Shaping a nanobody against bacterial MsrB

The nanobody covered a patch of strands and loops on bacterial peptide methionine sulfoxide reductase MsrB, where aromatic and aliphatic side chains lay among polar groups. All structures and changes in binding described here came from computation, not experiment.

Target sequence: MIGEDASTAQQSDSLVQSINQRFLKKDSESLKQALTPLQYEVTQHAGTEPPFRNEYWDHHAEGIYVDIVSGEPLFASVHKFNSGTGWPSFYRPISEQYMQFKTDYELWMPRTEVRSRYADSHLGHVFNDGPAPTGLRYCINSASLKFIAKQDMQAAGYGEWLALFESDAQS

Starting nanobody, numbered sequentially along the chain: EVQLVESGGGLVQPGRSLTLSCAASGFSIRYYAMGWYRQAPGKQRELVAAIFQDVTRYADSVKGRFTISRDNAKNSIYLQMNSLRPEDTALYYCAALDMHTGPIDYWGQGTQVTVSS

Initially, the binder's CDR1 loop lay against target Ser83, Thr85, Asp129 and Arg137, while CDR2 met the hydrophobic target loop of Leu107, Trp108 and Met109. CDR3 reached target Trp87, Arg111, His125 and Cys139. Each design mutated the best binder so far, called the template, and was compared with it.

Design 1. Mutating Gln53 to Ser in CDR2, with Met99 to Pro and His100 to Phe in CDR3, was predicted to impair binding. No reliable pose emerged. Phenylalanine could not reproduce histidine's hydrogen bonds to target His125 and Asn141, a possible cause, although the three mutations were not separated.

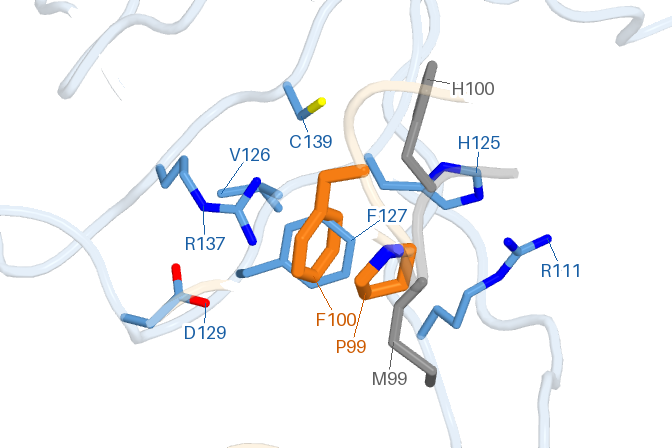
His100 to Phe and Met99 to Pro, overlaid on the earlier pose near target Arg111, His125 and Phe127, with old side chains gray, new ones orange and target residues blue. Here and below, any dashes link polar atoms that lie close in one sampled model; the description keeps to bonds found in a majority of the models.

Design 2. With Pro103 to Lys in CDR3, the modelled interaction got much stronger. Neither residue touched the target consistently, so the effect was presumably indirect, perhaps through loop shape. Binder Ala50 and Phe52 gained contact with target Trp108, and binder Met99 with target Met109, while binder Leu47, Arg57 and Leu97 lost contacts on that same loop. This became the template.

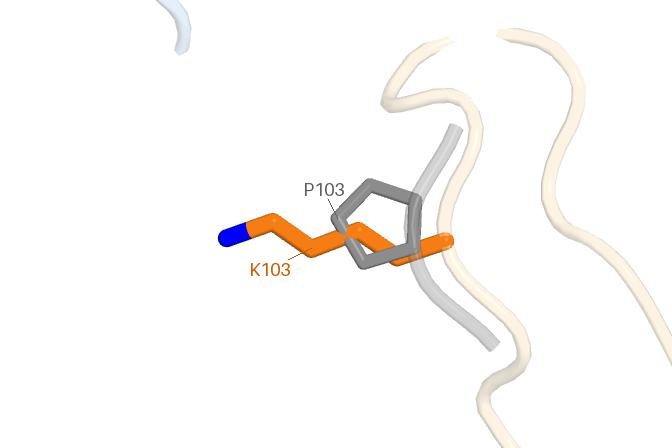
Pro103 to Lys, with no target residue near enough to draw.

Design 3. Tyr31 to Phe in CDR1 left predicted binding about the same. The ring still rested on target Ser83, Thr85, Asp129 and Arg137, although the backbone hydrogen bond to Arg137 disappeared. The hydroxyl seemed to contribute little, and the template kept tyrosine.

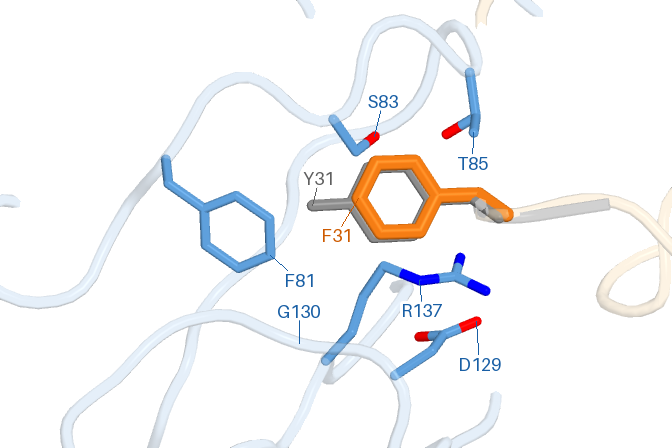
Tyr31 to Phe beside target Ser83, Thr85, Asp129 and Arg137.

Design 4. Val55 to Ile and Arg57 to Lys in CDR2, with Leu97 to Phe in CDR3, were predicted to improve binding. Positions 55 and 57 kept their respective target partners, Met109 and Trp108. Leucine had only grazed target Trp108, whereas phenylalanine lay against both it and Leu107, and binder Met99 also reached Trp108. Fuller hydrophobic coverage plausibly helped, though no mutation was tested alone. All three were carried forward.

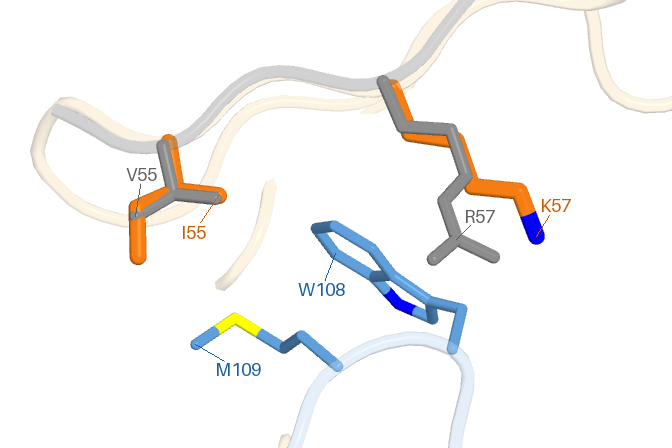
Val55 to Ile and Arg57 to Lys beside target Trp108 and Met109.

Design 5. Tyr31 to Glu and Ala33 to Ile, both in CDR1, were predicted to weaken binding greatly. The binder could not be placed with confidence. Glutamate may have traded ring packing for repulsion from target Asp129, and isoleucine may have crowded target Trp108, which alanine had just brushed.

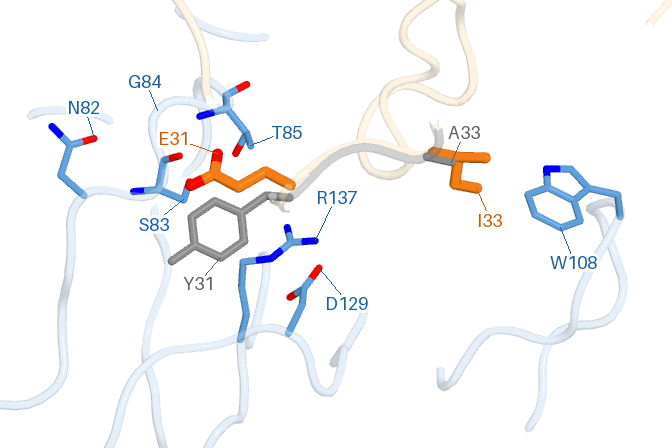
Tyr31 to Glu and Ala33 to Ile, overlaid on the earlier pose near target Trp108, Asp129 and Arg137.

Design 6. After Gln53 to Tyr in CDR2, the modelled interaction got far weaker. Glutamine had fitted against target Asn128 and Asp129. The new pose was uncertain, but a bulky, rigid ring probably suited this polar loop poorly.

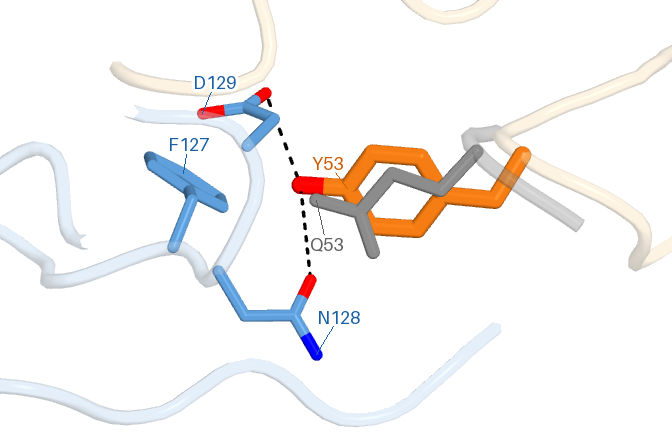
Gln53 to Tyr near target Phe127, Asn128 and Asp129.

Design 7. His100 to Phe alone was predicted to impair binding severely, and it yielded no dependable pose. Histidine had nestled against target Trp87, Gly124 and Cys139 while hydrogen bonding to His125 and Asn141. Phenylalanine offered a larger ring without nitrogens, suggesting that this site needed histidine's polarity or compactness.

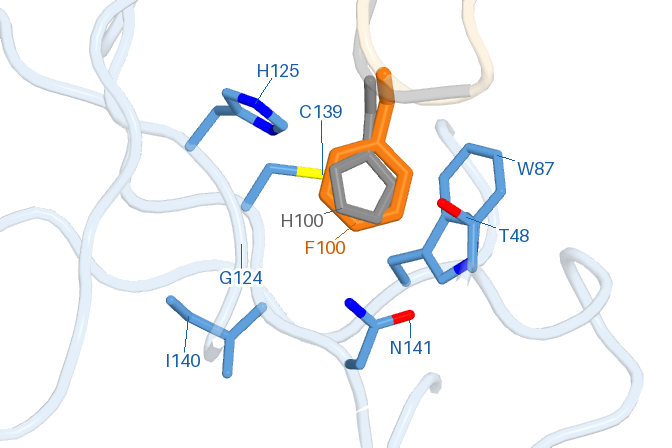
His100 to Phe among target Trp87, His125, Cys139 and Asn141.

Design 8. Combining Arg30 to Ser and Tyr31 to Gly in CDR1 with Met99 to Pro made the modelled interaction much weaker. The pose was unresolved. Serine was probably too short for arginine's hydrogen bonds to the target backbone at Asp129 and Gly130, and glycine had nothing to replace the ring. Methionine's packing on the hydrophobic loop was also at stake, so the cause remained ambiguous.

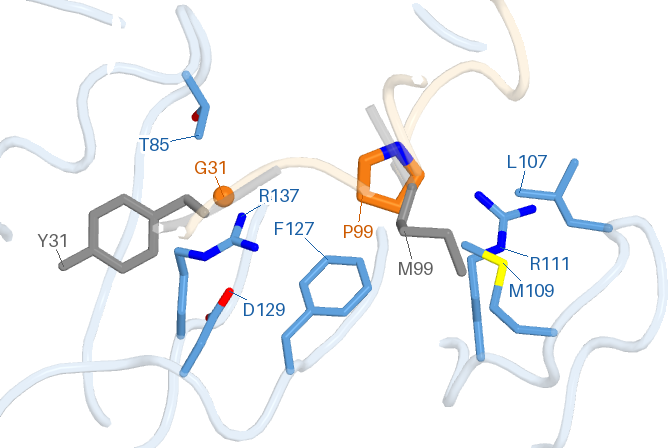
Met99 to Pro and Tyr31 to Gly near target Thr85, Arg111, Phe127 and Arg137.

Design 9. Arg30 to His, with His100 to Phe and Gly102 to Phe in CDR3, was predicted to weaken binding sharply. No trustworthy pose was found. The mutation at 100 may have sufficed, given design 7. Shortening residue 30, or adding bulk where glycine had skimmed target Leu107 and Arg111, could have compounded it.

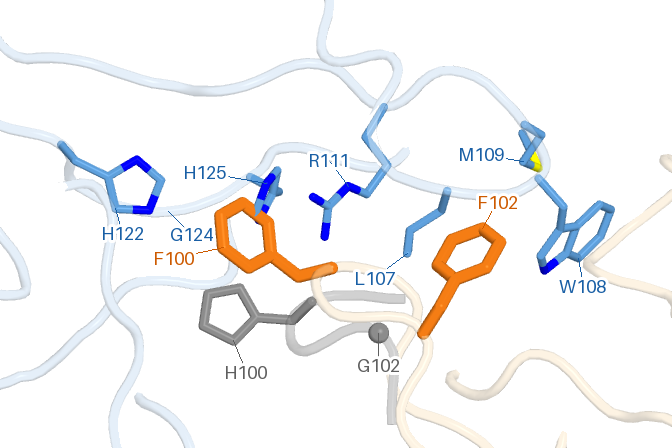
His100 to Phe and Gly102 to Phe, overlaid on the earlier pose near target Leu107, Arg111 and His125.

Design 10. Tyr31 to Met and, in CDR3, Thr101 to Gln were predicted to impair binding. Methionine lost tyrosine's contacts with target Phe81 and Thr85 but kept the rest. Glutamine retained target Trp87 and added Thr48 and Pro51. Either the extra reach failed to repay the loss of a flat ring, it seemed, or it carried its own cost.

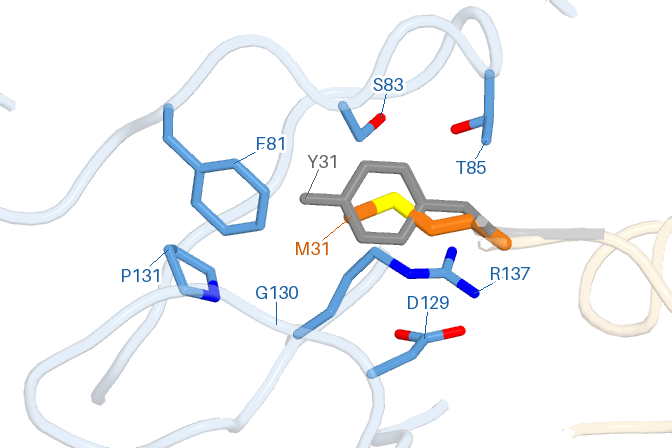
Tyr31 to Met beside target Phe81, Ser83, Thr85 and Arg137.

Design 11. With Ala33 to Thr, the modelled interaction got much weaker. Threonine pressed on target Trp108, but binder Met99 lost that partner, and binder Tyr32 left target Thr85. The branched side chain probably disturbed the surrounding fit.

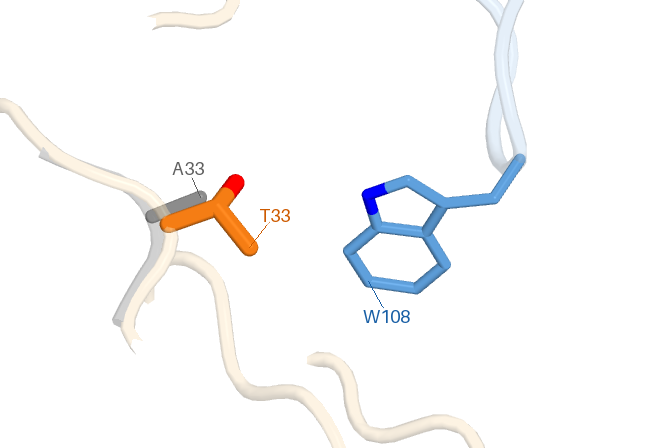
Ala33 to Thr beside target Trp108.

Design 12. Met99 to Pro and Asp105 to Ala, both in CDR3, were predicted to strengthen binding. Proline gave up methionine's contacts with the hydrophobic loop but kept the backbone hydrogen bond to target Arg111 and the packing against Phe127. Binder Phe97 gained target Met109, while binder Gln53 eased away from target Asp129. Neither residue at 105 made lasting contact. Proline may have stiffened CDR3, or removing a charge may have helped indirectly. Both mutations entered the template, so proline's presence in designs 1 and 8 had been a poor reason to dismiss it.

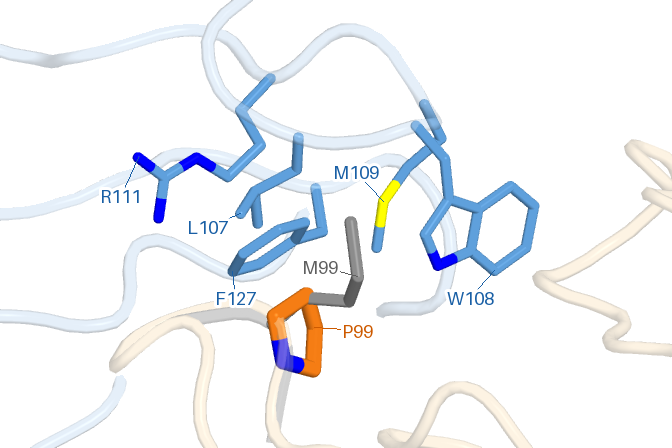
Met99 to Pro near target Met109, Arg111 and Phe127.

Design 13. Ala33 to Arg, with Phe97 to Tyr and Asp98 to Glu in CDR3, was predicted to impair binding greatly. Alanine had touched target Trp108, phenylalanine Leu107 and Met109, and aspartate Trp87. Every replacement was larger, making crowding plausible, but no reliable pose was available to confirm it.

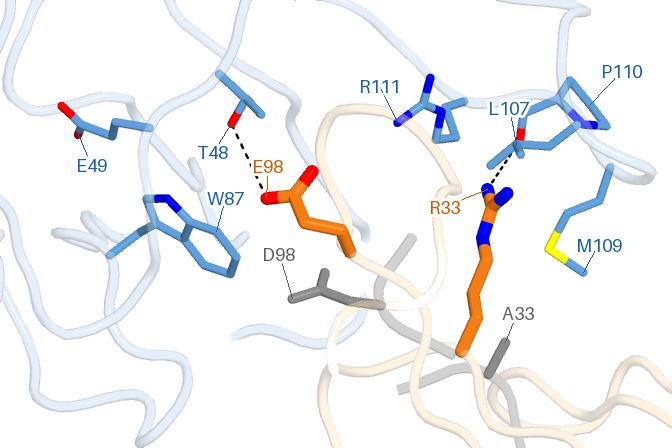
Ala33 to Arg and Asp98 to Glu near target Trp87, Leu107 and Met109.

Design 14. Tyr31 to Phe, Tyr32 to Leu and Gln53 to Tyr together made the modelled interaction far weaker. The binder's placement was uncertain. Given designs 3 and 6, position 53 was a likelier cause than 31, although leucine may also have lost tyrosine's contact with target Thr85.

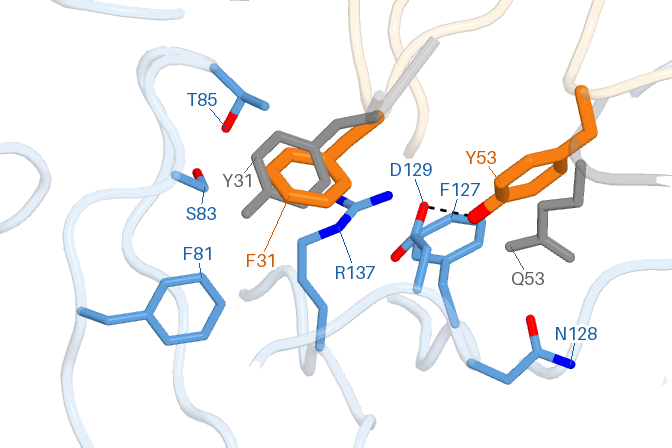
Tyr31 to Phe and Gln53 to Tyr near target Thr85, Asn128 and Asp129.

Design 15. Arg30 to Lys and Tyr32 to Asn were predicted to weaken binding substantially. Lysine kept the positive charge but lost the hydrogen bonds to the target backbone at Asp129 and Gly130, and asparagine no longer rested on target Thr85. Arginine's forked end and tyrosine's ring may both have mattered.

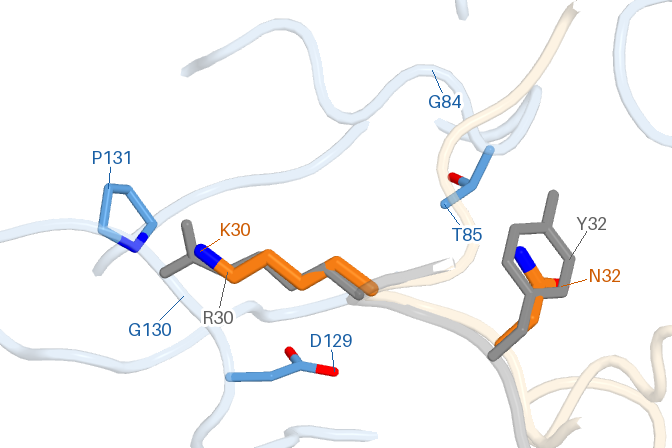
Arg30 to Lys and Tyr32 to Asn near target Thr85, Asp129 and Gly130.

Design 16. Tyr31 to Phe, repeated on the newer template, left the modelled interaction essentially unchanged. Both the ring contacts and the backbone hydrogen bond to target Arg137 persisted, again suggesting a dispensable hydroxyl. Tyrosine stayed.

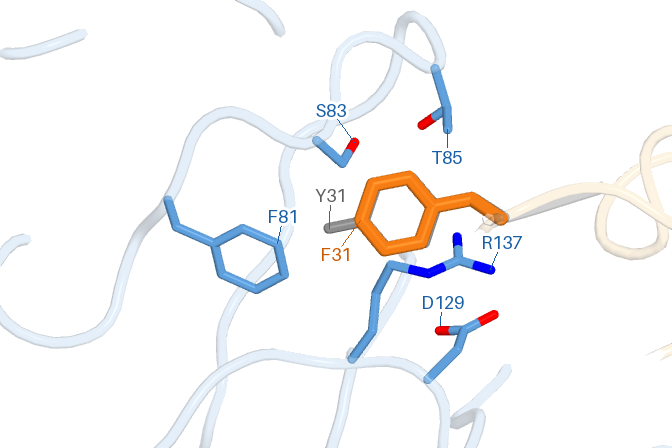
Tyr31 to Phe among target Ser83, Thr85, Asp129 and Arg137.

Design 12 was the best overall, with a confidently modelled interface and far stronger predicted binding than the start. It carried Val55 to Ile, Arg57 to Lys, Leu97 to Phe, Met99 to Pro, Pro103 to Lys and Asp105 to Ala.

Final sequence: EVQLVESGGGLVQPGRSLTLSCAASGFSIRYYAMGWYRQAPGKQRELVAAIFQDITKYADSVKGRFTISRDNAKNSIYLQMNSLRPEDTALYYCAAFDPHTGKIAYWGQGTQVTVSS

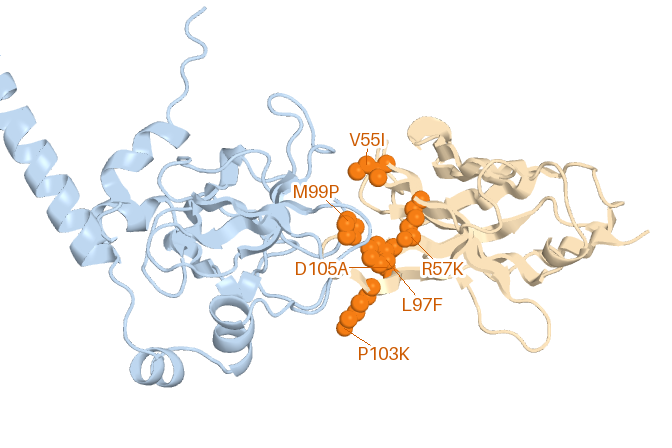
The final complex, with the target pale blue, the binder pale orange and side chains differing from the start as orange spheres.

The predictions favored a binder with histidine at 100, hydrogen bonded to target His125 and Asn141, and a CDR3 backbone engaging target Arg111. In CDR1 they favored arginine at 30, tyrosine or phenylalanine at 31 and tyrosine at 32, though 30 and 32 were only mutated in combinations. The target's hydrophobic loop was best covered by binder Phe52, Ile55, Lys57 and Phe97, with a small alanine at 33. Outside direct contact, lysine was preferred to proline at 103, and Ala105 was favored when paired with Pro99 at the interface. The predictions argued against larger residues at 33, tyrosine at 53 and phenylalanine at 100.